# Side-chain changes in a minibinder against a MarR family regulator

The target is a MarR family winged helix-turn-helix transcriptional regulator from Actinomycetes. The site addressed here is a largely helical surface with short connecting loops, where nonpolar side chains lie among polar and charged ones.

Target sequence: MTRRKGKDDDLVGIWSAMLRLHAALVPVIDTELAKATGTPLGWYDVLLELNAAPDQRMTMTELGAAAVLSRSRVSRVVDELEAVGCVRRVQNPGDRRSSYAELTEQGRTVFRRAAPVYLDLIRAHLGALLGADEAAGLRTTLERALAKLDAVPAEPLTQPGRPMRR

Starting design, a minibinder of 63 residues: SMSLAEFLMLLIEALNSVDDDPEKAKKIIEYLRKFVESVDDPEDKQLYRNLLESVVRYVERNS

A model of the two together, with the target as the first chain:
Amino acid sequence: MTRRKGKDDDLVGIWSAMLRLHAALVPVIDTELAKATGTPLGWYDVLLELNAAPDQRMTMTELGAAAVLSRSRVSRVVDELEAVGCVRRVQNPGDRRSSYAELTEQGRTVFRRAAPVYLDLIRAHLGALLGADEAAGLRTTLERALAKLDAVPAEPLTQPGRPMRR
Amino acid sequence: SMSLAEFLMLLIEALNSVDDDPEKAKKIIEYLRKFVESVDDPEDKQLYRNLLESVVRYVERNS
């Protein structure tokens, strides 16, 4: 049986392995994080992004993009976090079509207590699968690929000299 | 004694029960209220109190 040569076999292999590792690891980390901290992974992802954001707030669209969640899943998670007092919704005075999700003092505390547990789970489940040199090389490669992907414009600029806004 | 994880899990269960079993939600809230009063560390007590009262207000507005 003739095999495909070189780079194409590697690309398919990388893609398959990334999908399989993600599918295997995310449910385990989610379950263990929720059990240890009361914070499901979806909550943690939102709290992480808000904690890192300027003024600890983001629009719902920005949050969906950063946490890699659909608009409806972001809204559900923000509703749950608001109900427990970890996040509040505030109106965006500069754009009435969008609102901010903003981290509360209680949300910062819940996140702060969950973060070291999350990092320990990454070490236990992903770190056990990789040597230190392998992990450093993989991180560099993936971050470079993400930077190239983020540099691709969402829409071509058709008017010279007018910058796209973010 | 109850951990923050167990406290948050019960808060979530109360929220999820409001529509289907409001008496269960009320019982969980009453149990958690007693727990909060028994907490010794003042920072933990204030955190748990704030989380519980947020859920109580949410349940009252949406019931």

All structures and binding outcomes described here come from computation, and none has been measured.

The binder meets the site with helices 1 and 3. Helix 1 lies against target A36, T37, G38 and W43, and also reaches A83 and R113. Helix 3 covers target A83 to G85, along with Q106, T109 and R113. Each candidate makes a change to the binder and is compared with the working design, meaning the best design so far. A change is carried forward only when its candidate ranks better.

## Nonpolar positions on helices 1 and 3

L8I replaces a helix 1 leucine that rests on target G38, in a loop. The candidate ranks worse, and its position on the target is uncertain. Glycine has no side chain, so a partner can lie close against its backbone. Isoleucine is the same size as leucine but branches nearer its own main chain, and may fit that surface less well.

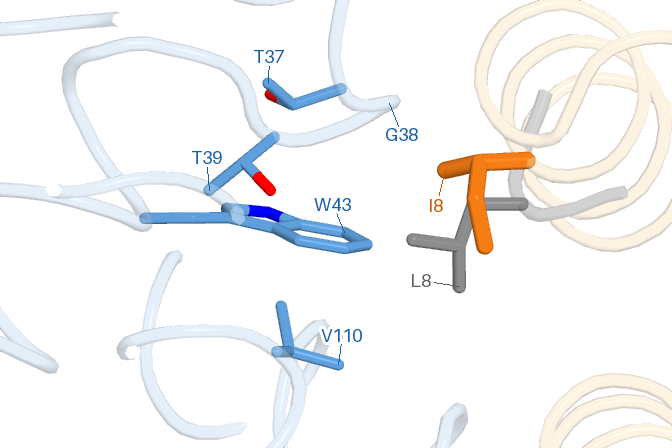
L8I beside target T37, G38, T39, W43 and V110, with the old side chain gray, the new one orange and target residues blue. Dashes in these pictures mark polar contacts in a single prediction; a bond that most other predictions lack is treated as absent in the text.

On helix 3, L47T changes a leucine that lies against target Q106 and T109. The result is a poorer predicted binder with no reliable placement. Threonine is shorter and more polar, and probably covers less of the carbon-rich parts of these target side chains.

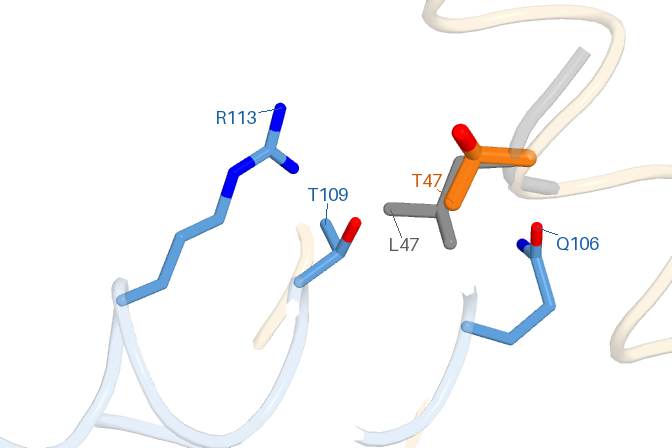
L47T with target Q106, T109 and R113.

L4I alters the leucine near the start of helix 1 that leans on target R113. This candidate ranks worse, without a dependable model of the complex. Since both side chains are nonpolar and equal in size, shape is the likely cause, perhaps together with isoleucine's weaker preference for helices.

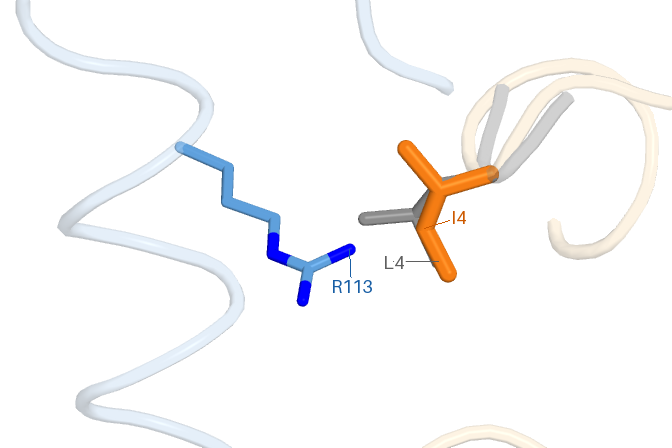
L4I near target R113, with the variant overlaid on the earlier design's pose.

F7V shrinks a helix 1 phenylalanine that makes no consistent contact with the target. The candidate ranks better and becomes the working design. Valine makes no consistent contact either, so the contacts do not explain the gain. An effect on how the binder's own helices fit together is one possibility.

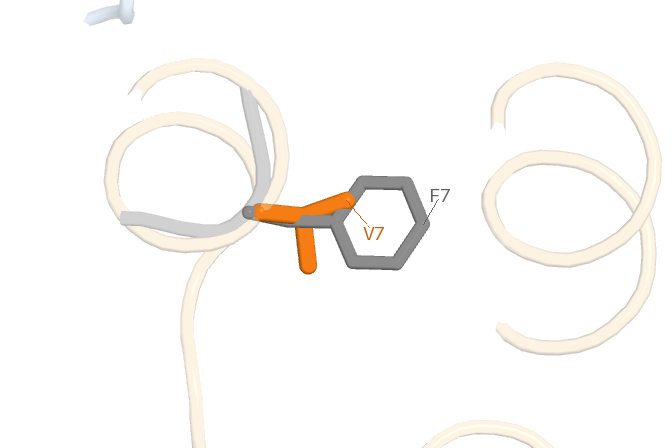
F7V on the binder, with no target residue near enough to draw.

V55I adds a carbon to a helix 3 valine that touches target V84 and shares a backbone-to-backbone hydrogen bond with target A83. The ranking is about the same, so valine stays. Isoleucine keeps the hydrogen bond, which needs no particular side chain, but loses the V84 contact. Elsewhere, binder L11 meets target V84 and binder I12 meets target P40, so gains and losses may cancel.

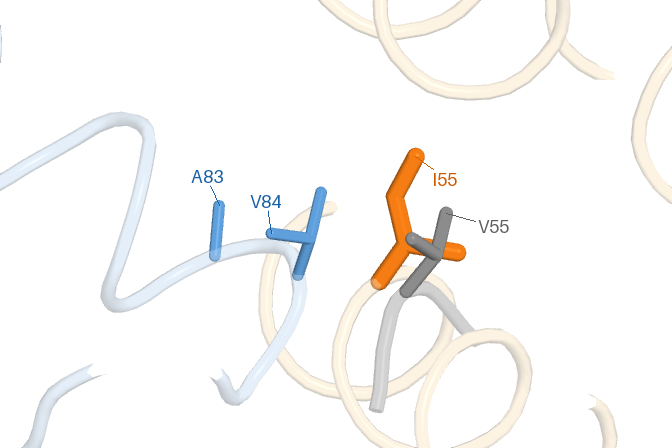
V55I with target A83 and V84.

## Around target T37 and the Q106 to R113 helix

A5E puts a longer, negatively charged side chain in place of the helix 1 alanine that sits against target T37. It gives a poorer predicted binder whose docking is uncertain. The alanine lies where a target helix turns into a loop, and there may be too little room or water there for glutamate.

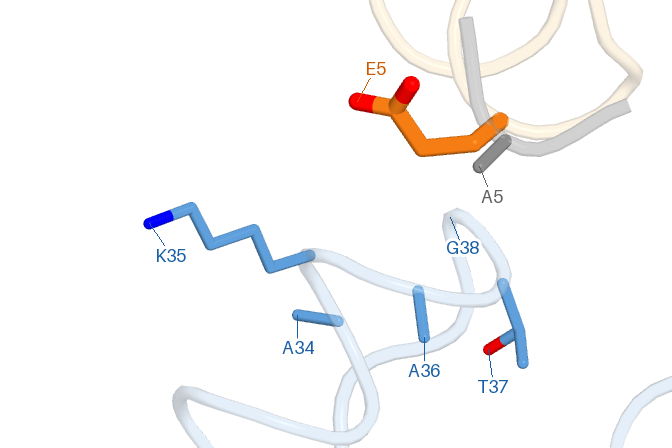
A5E with target A34 through G38.

N50M exchanges a helix 3 asparagine, in contact with target Q106, for methionine. The candidate ranks far worse, and no trustworthy arrangement of the two chains emerges. A compact amide may suit the polar glutamine better than a long nonpolar chain does, though the original contact is only packing and hardly explains so large a loss.

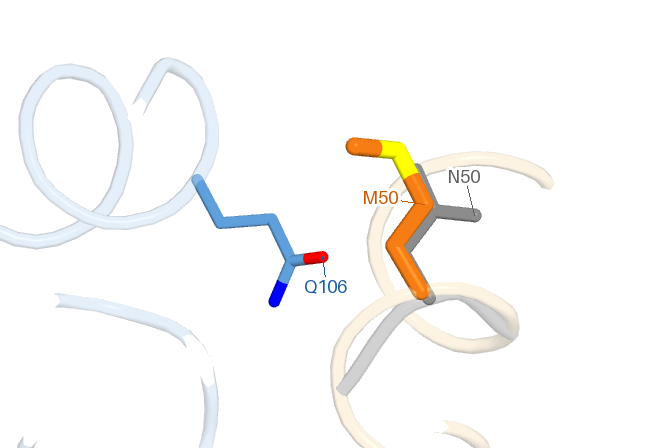
N50M near target Q106, with the variant superimposed on the earlier design's pose.

A5N returns to the alanine against target T37, this time with an uncharged amide. It is a far poorer predicted binder, with no clear placement. Negative charge therefore cannot be the whole difficulty at this position, and added bulk or polarity is a likelier common cause.

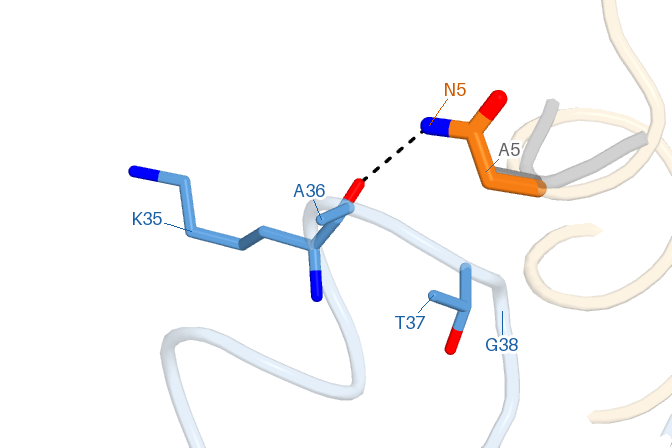
A5N with target K35 through G38.

D44V substitutes valine for the helix 3 aspartate that forms a salt bridge with target R113. The candidate ranks far worse and cannot be placed with confidence. Valine has no charge to pair with arginine, which suggests that the salt bridge helps hold this end of helix 3 on the site.

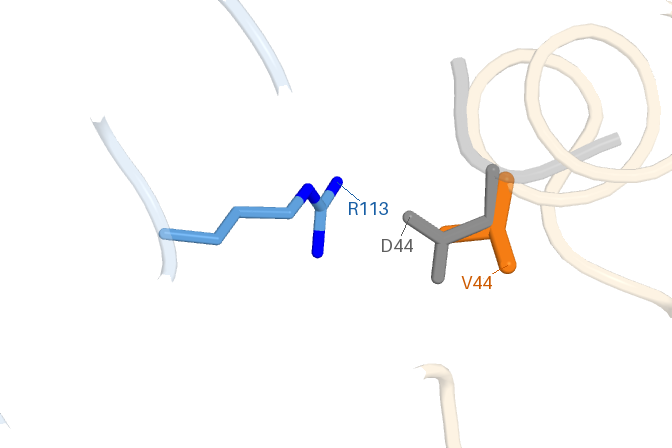
D44V with target R113.

With L47N, the binder leucine that rests on target T109 in the working design becomes a polar residue of similar outline. A far poorer predicted binder results, its position unresolved. Together with the threonine result, this points to a need for a substantial nonpolar side chain. Both replacements are also less favorable in a helix than leucine.

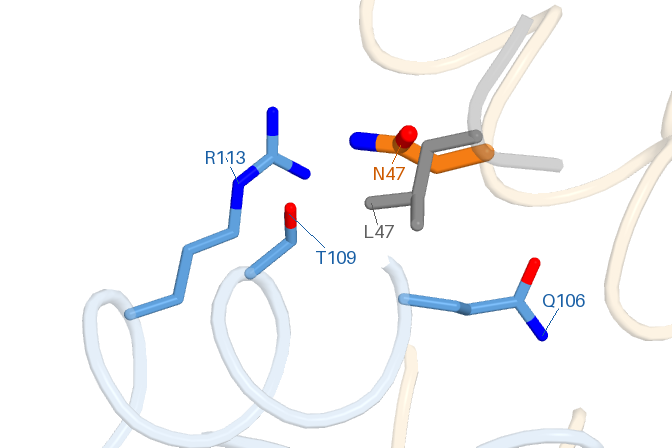
L47N with target Q106, T109 and R113.

L4F brings an aromatic ring to the position where the binder's leucine leans on target R113. It ranks better, and joins F7V in the working design. Phenylalanine keeps the R113 contact and reaches target V110, while binder I12 gains contact with target P40. A flat ring can lie along an arginine side chain and probably covers more of this patch than leucine or isoleucine can.

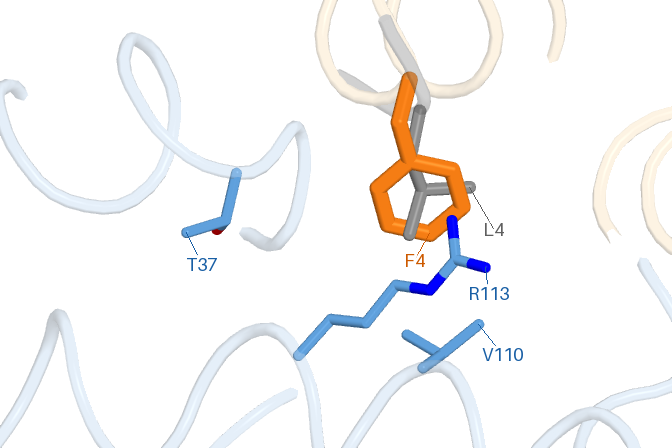
L4F with target T37, V110 and R113.

## Target A83 and V84, and across the site to T37 and R113

L15I moves the branch point of a helix 1 leucine that now touches target A83 and V84. The candidate ranks about level with the working design, which keeps its leucine. Isoleucine touches the same residues, so this small nonpolar patch appears to accept either shape.

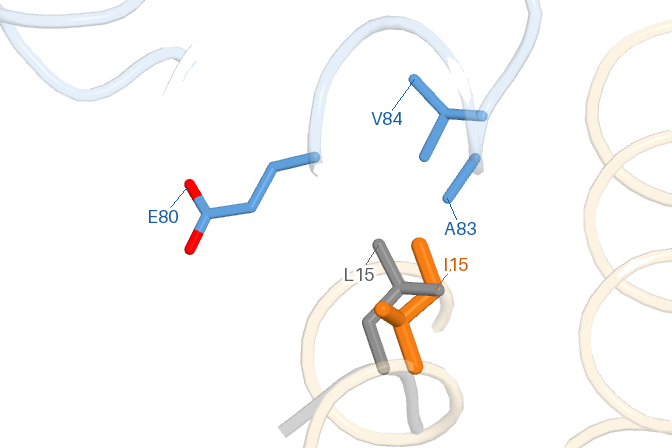
L15I with target E80, A83 and V84.

A5Q tries glutamine in place of the alanine next to target T37. The ranking is far worse, and the modelled complex is unreliable. Glutamine is neutral and generally comfortable in helices, which strengthens the inference that the trouble here is local fit.

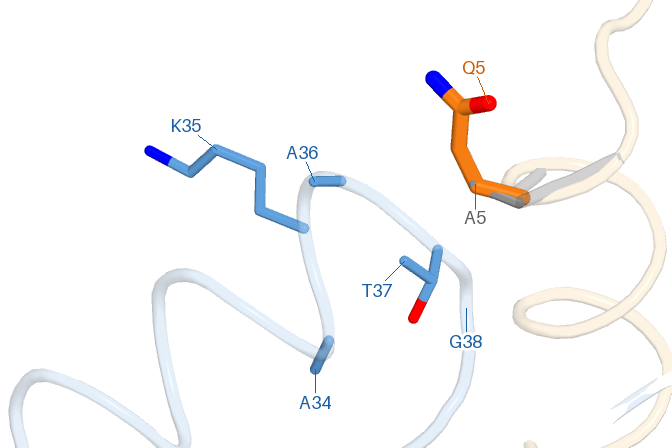
A5Q with target A34 through G38.

F4D swaps the binder ring lying on target V110 and R113 for aspartate. This is a far poorer predicted binder, with no settled orientation. Aspartate could in principle pair with the arginine, but it gives up the broad nonpolar surface that this position seems to need.

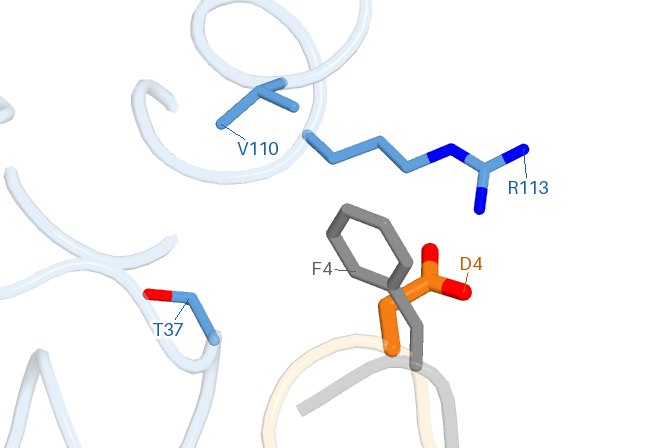
F4D near target T37, V110 and R113, with the variant overlaid on the earlier design's pose.

Toward the end of helix 3, Y58S removes a tyrosine ring that rests against target A83. The candidate ranks worse. Serine still touches A83, so the contact partner alone does not account for the drop. The smaller side chain may simply bury less surface.

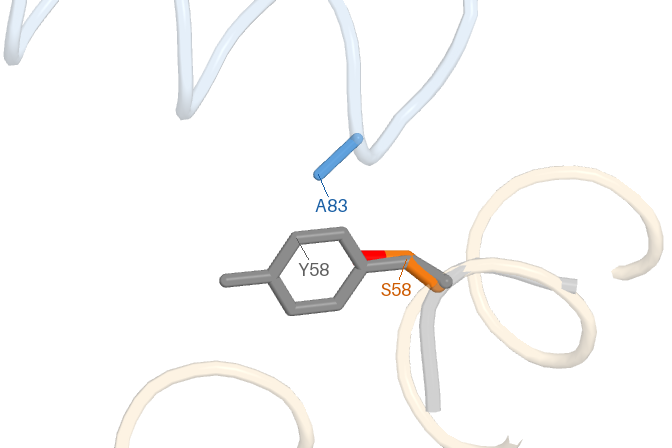
Y58S with target A83.

L15F enlarges the binder leucine that touches target A83 and V84. It ranks far worse, leaving the binder's placement in doubt. Because isoleucine is tolerated here, the likely problem is the size and rigidity of the ring, which may crowd the target helix.

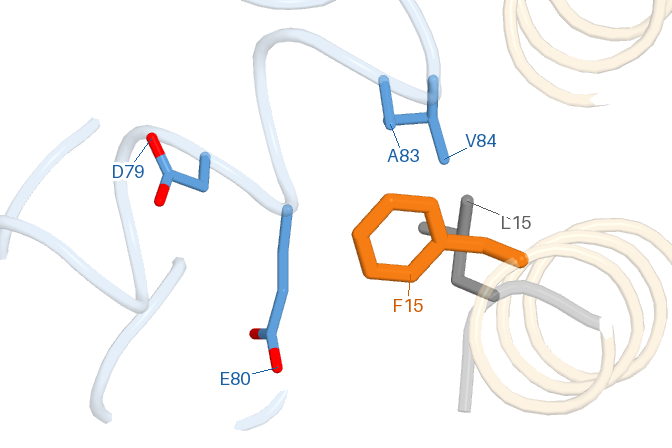
L15F with target D79, E80, A83 and V84.

## Helix 1 along the target's G38 loop and E80

A5S adds just a hydroxyl to the alanine against target T37. The candidate is a far poorer predicted binder. Serine keeps the T37 contact and hydrogen bonds to the backbone of target K35, while binder S54 gains a hydrogen bond to the backbone of target E82. These contacts do not explain the loss. The cost of taking a polar group out of water might, and that would fit every replacement tried at this position.

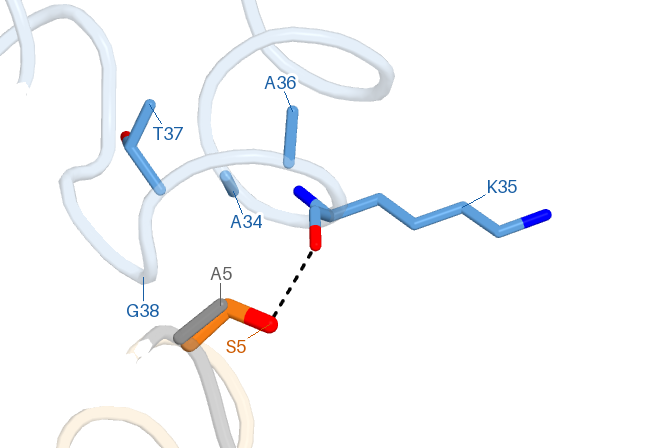
A5S with target A34 through G38.

M9Q replaces a methionine that only grazes target A34 and G38 with a polar side chain of similar length. It ranks better and is carried forward. Glutamine lies against target G38 and hydrogen bonds to its backbone. Loops often leave backbone groups available for pairing, and the amide probably turns a loose contact into a specific one.

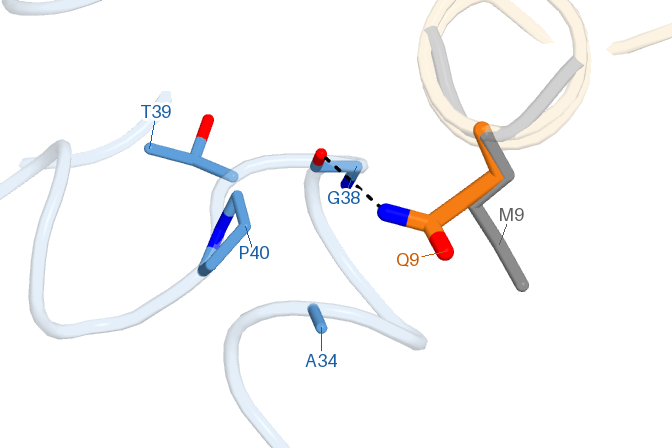
M9Q with target A34, G38, T39 and P40.

N16R puts a long, positively charged side chain where an asparagine scarcely reaches target E80. The result is a better predicted binder, and the change is kept. Arginine forms a salt bridge with E80. Binder L11 and L51 gain contact with target V84, and binder L15 shifts from target A83 to E80. The charge pair is the likely source of the gain, possibly helped by the adjusted packing.

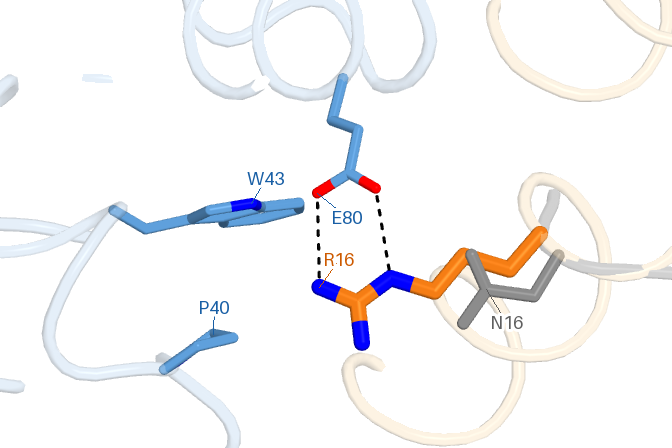
N16R with target P40, W43 and E80.

## The whole interface

The best design overall carries F7V, L4F, M9Q and N16R. It ranks far better than the starting design, and its interface is predicted with confidence.

Final sequence: SMSFAEVLQLLIEALRSVDDDPEKAKKIIEYLRKFVESVDDPEDKQLYRNLLESVVRYVERNS

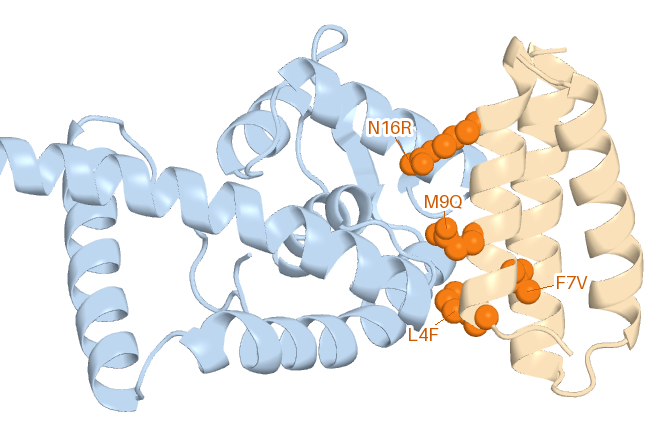
The final complex, with the target pale blue, the binder pale orange and side chains that differ from the start as orange spheres.

The predictions favor a closely fitted nonpolar face. On binder helix 1, that means an aromatic F4 against target R113, a small A5 against target T37, and L8 and I12 over target G38, P40 and W43. Binder L11 meets target V84, and position 15 suits a medium aliphatic side chain, either leucine or isoleucine. On helix 3, the favored residues are leucine at 47, against target Q106 and T109, and the large Y58, against target A83. Binder L51, S54 and V55 gather around target V84, though of these only V55 is varied. Away from the contacts, valine is preferred to phenylalanine at binder position 7.

Around this face, the predictions favor polar groups with a suitable partner in reach: binder D44 with target R113, binder R16 with target E80, binder Q9 with the backbone of target G38, and binder N50 beside target Q106.

They disfavor polar replacements at binder positions 4, 5 and 47, isoleucine at 4 or 8, phenylalanine at 15, serine at 58, and the nonpolar substitutes tried at 44 and 50. An added hydrogen bond is not enough by itself to improve predicted binding: position 9 benefits from a polar side chain, while position 5 does best as alanine.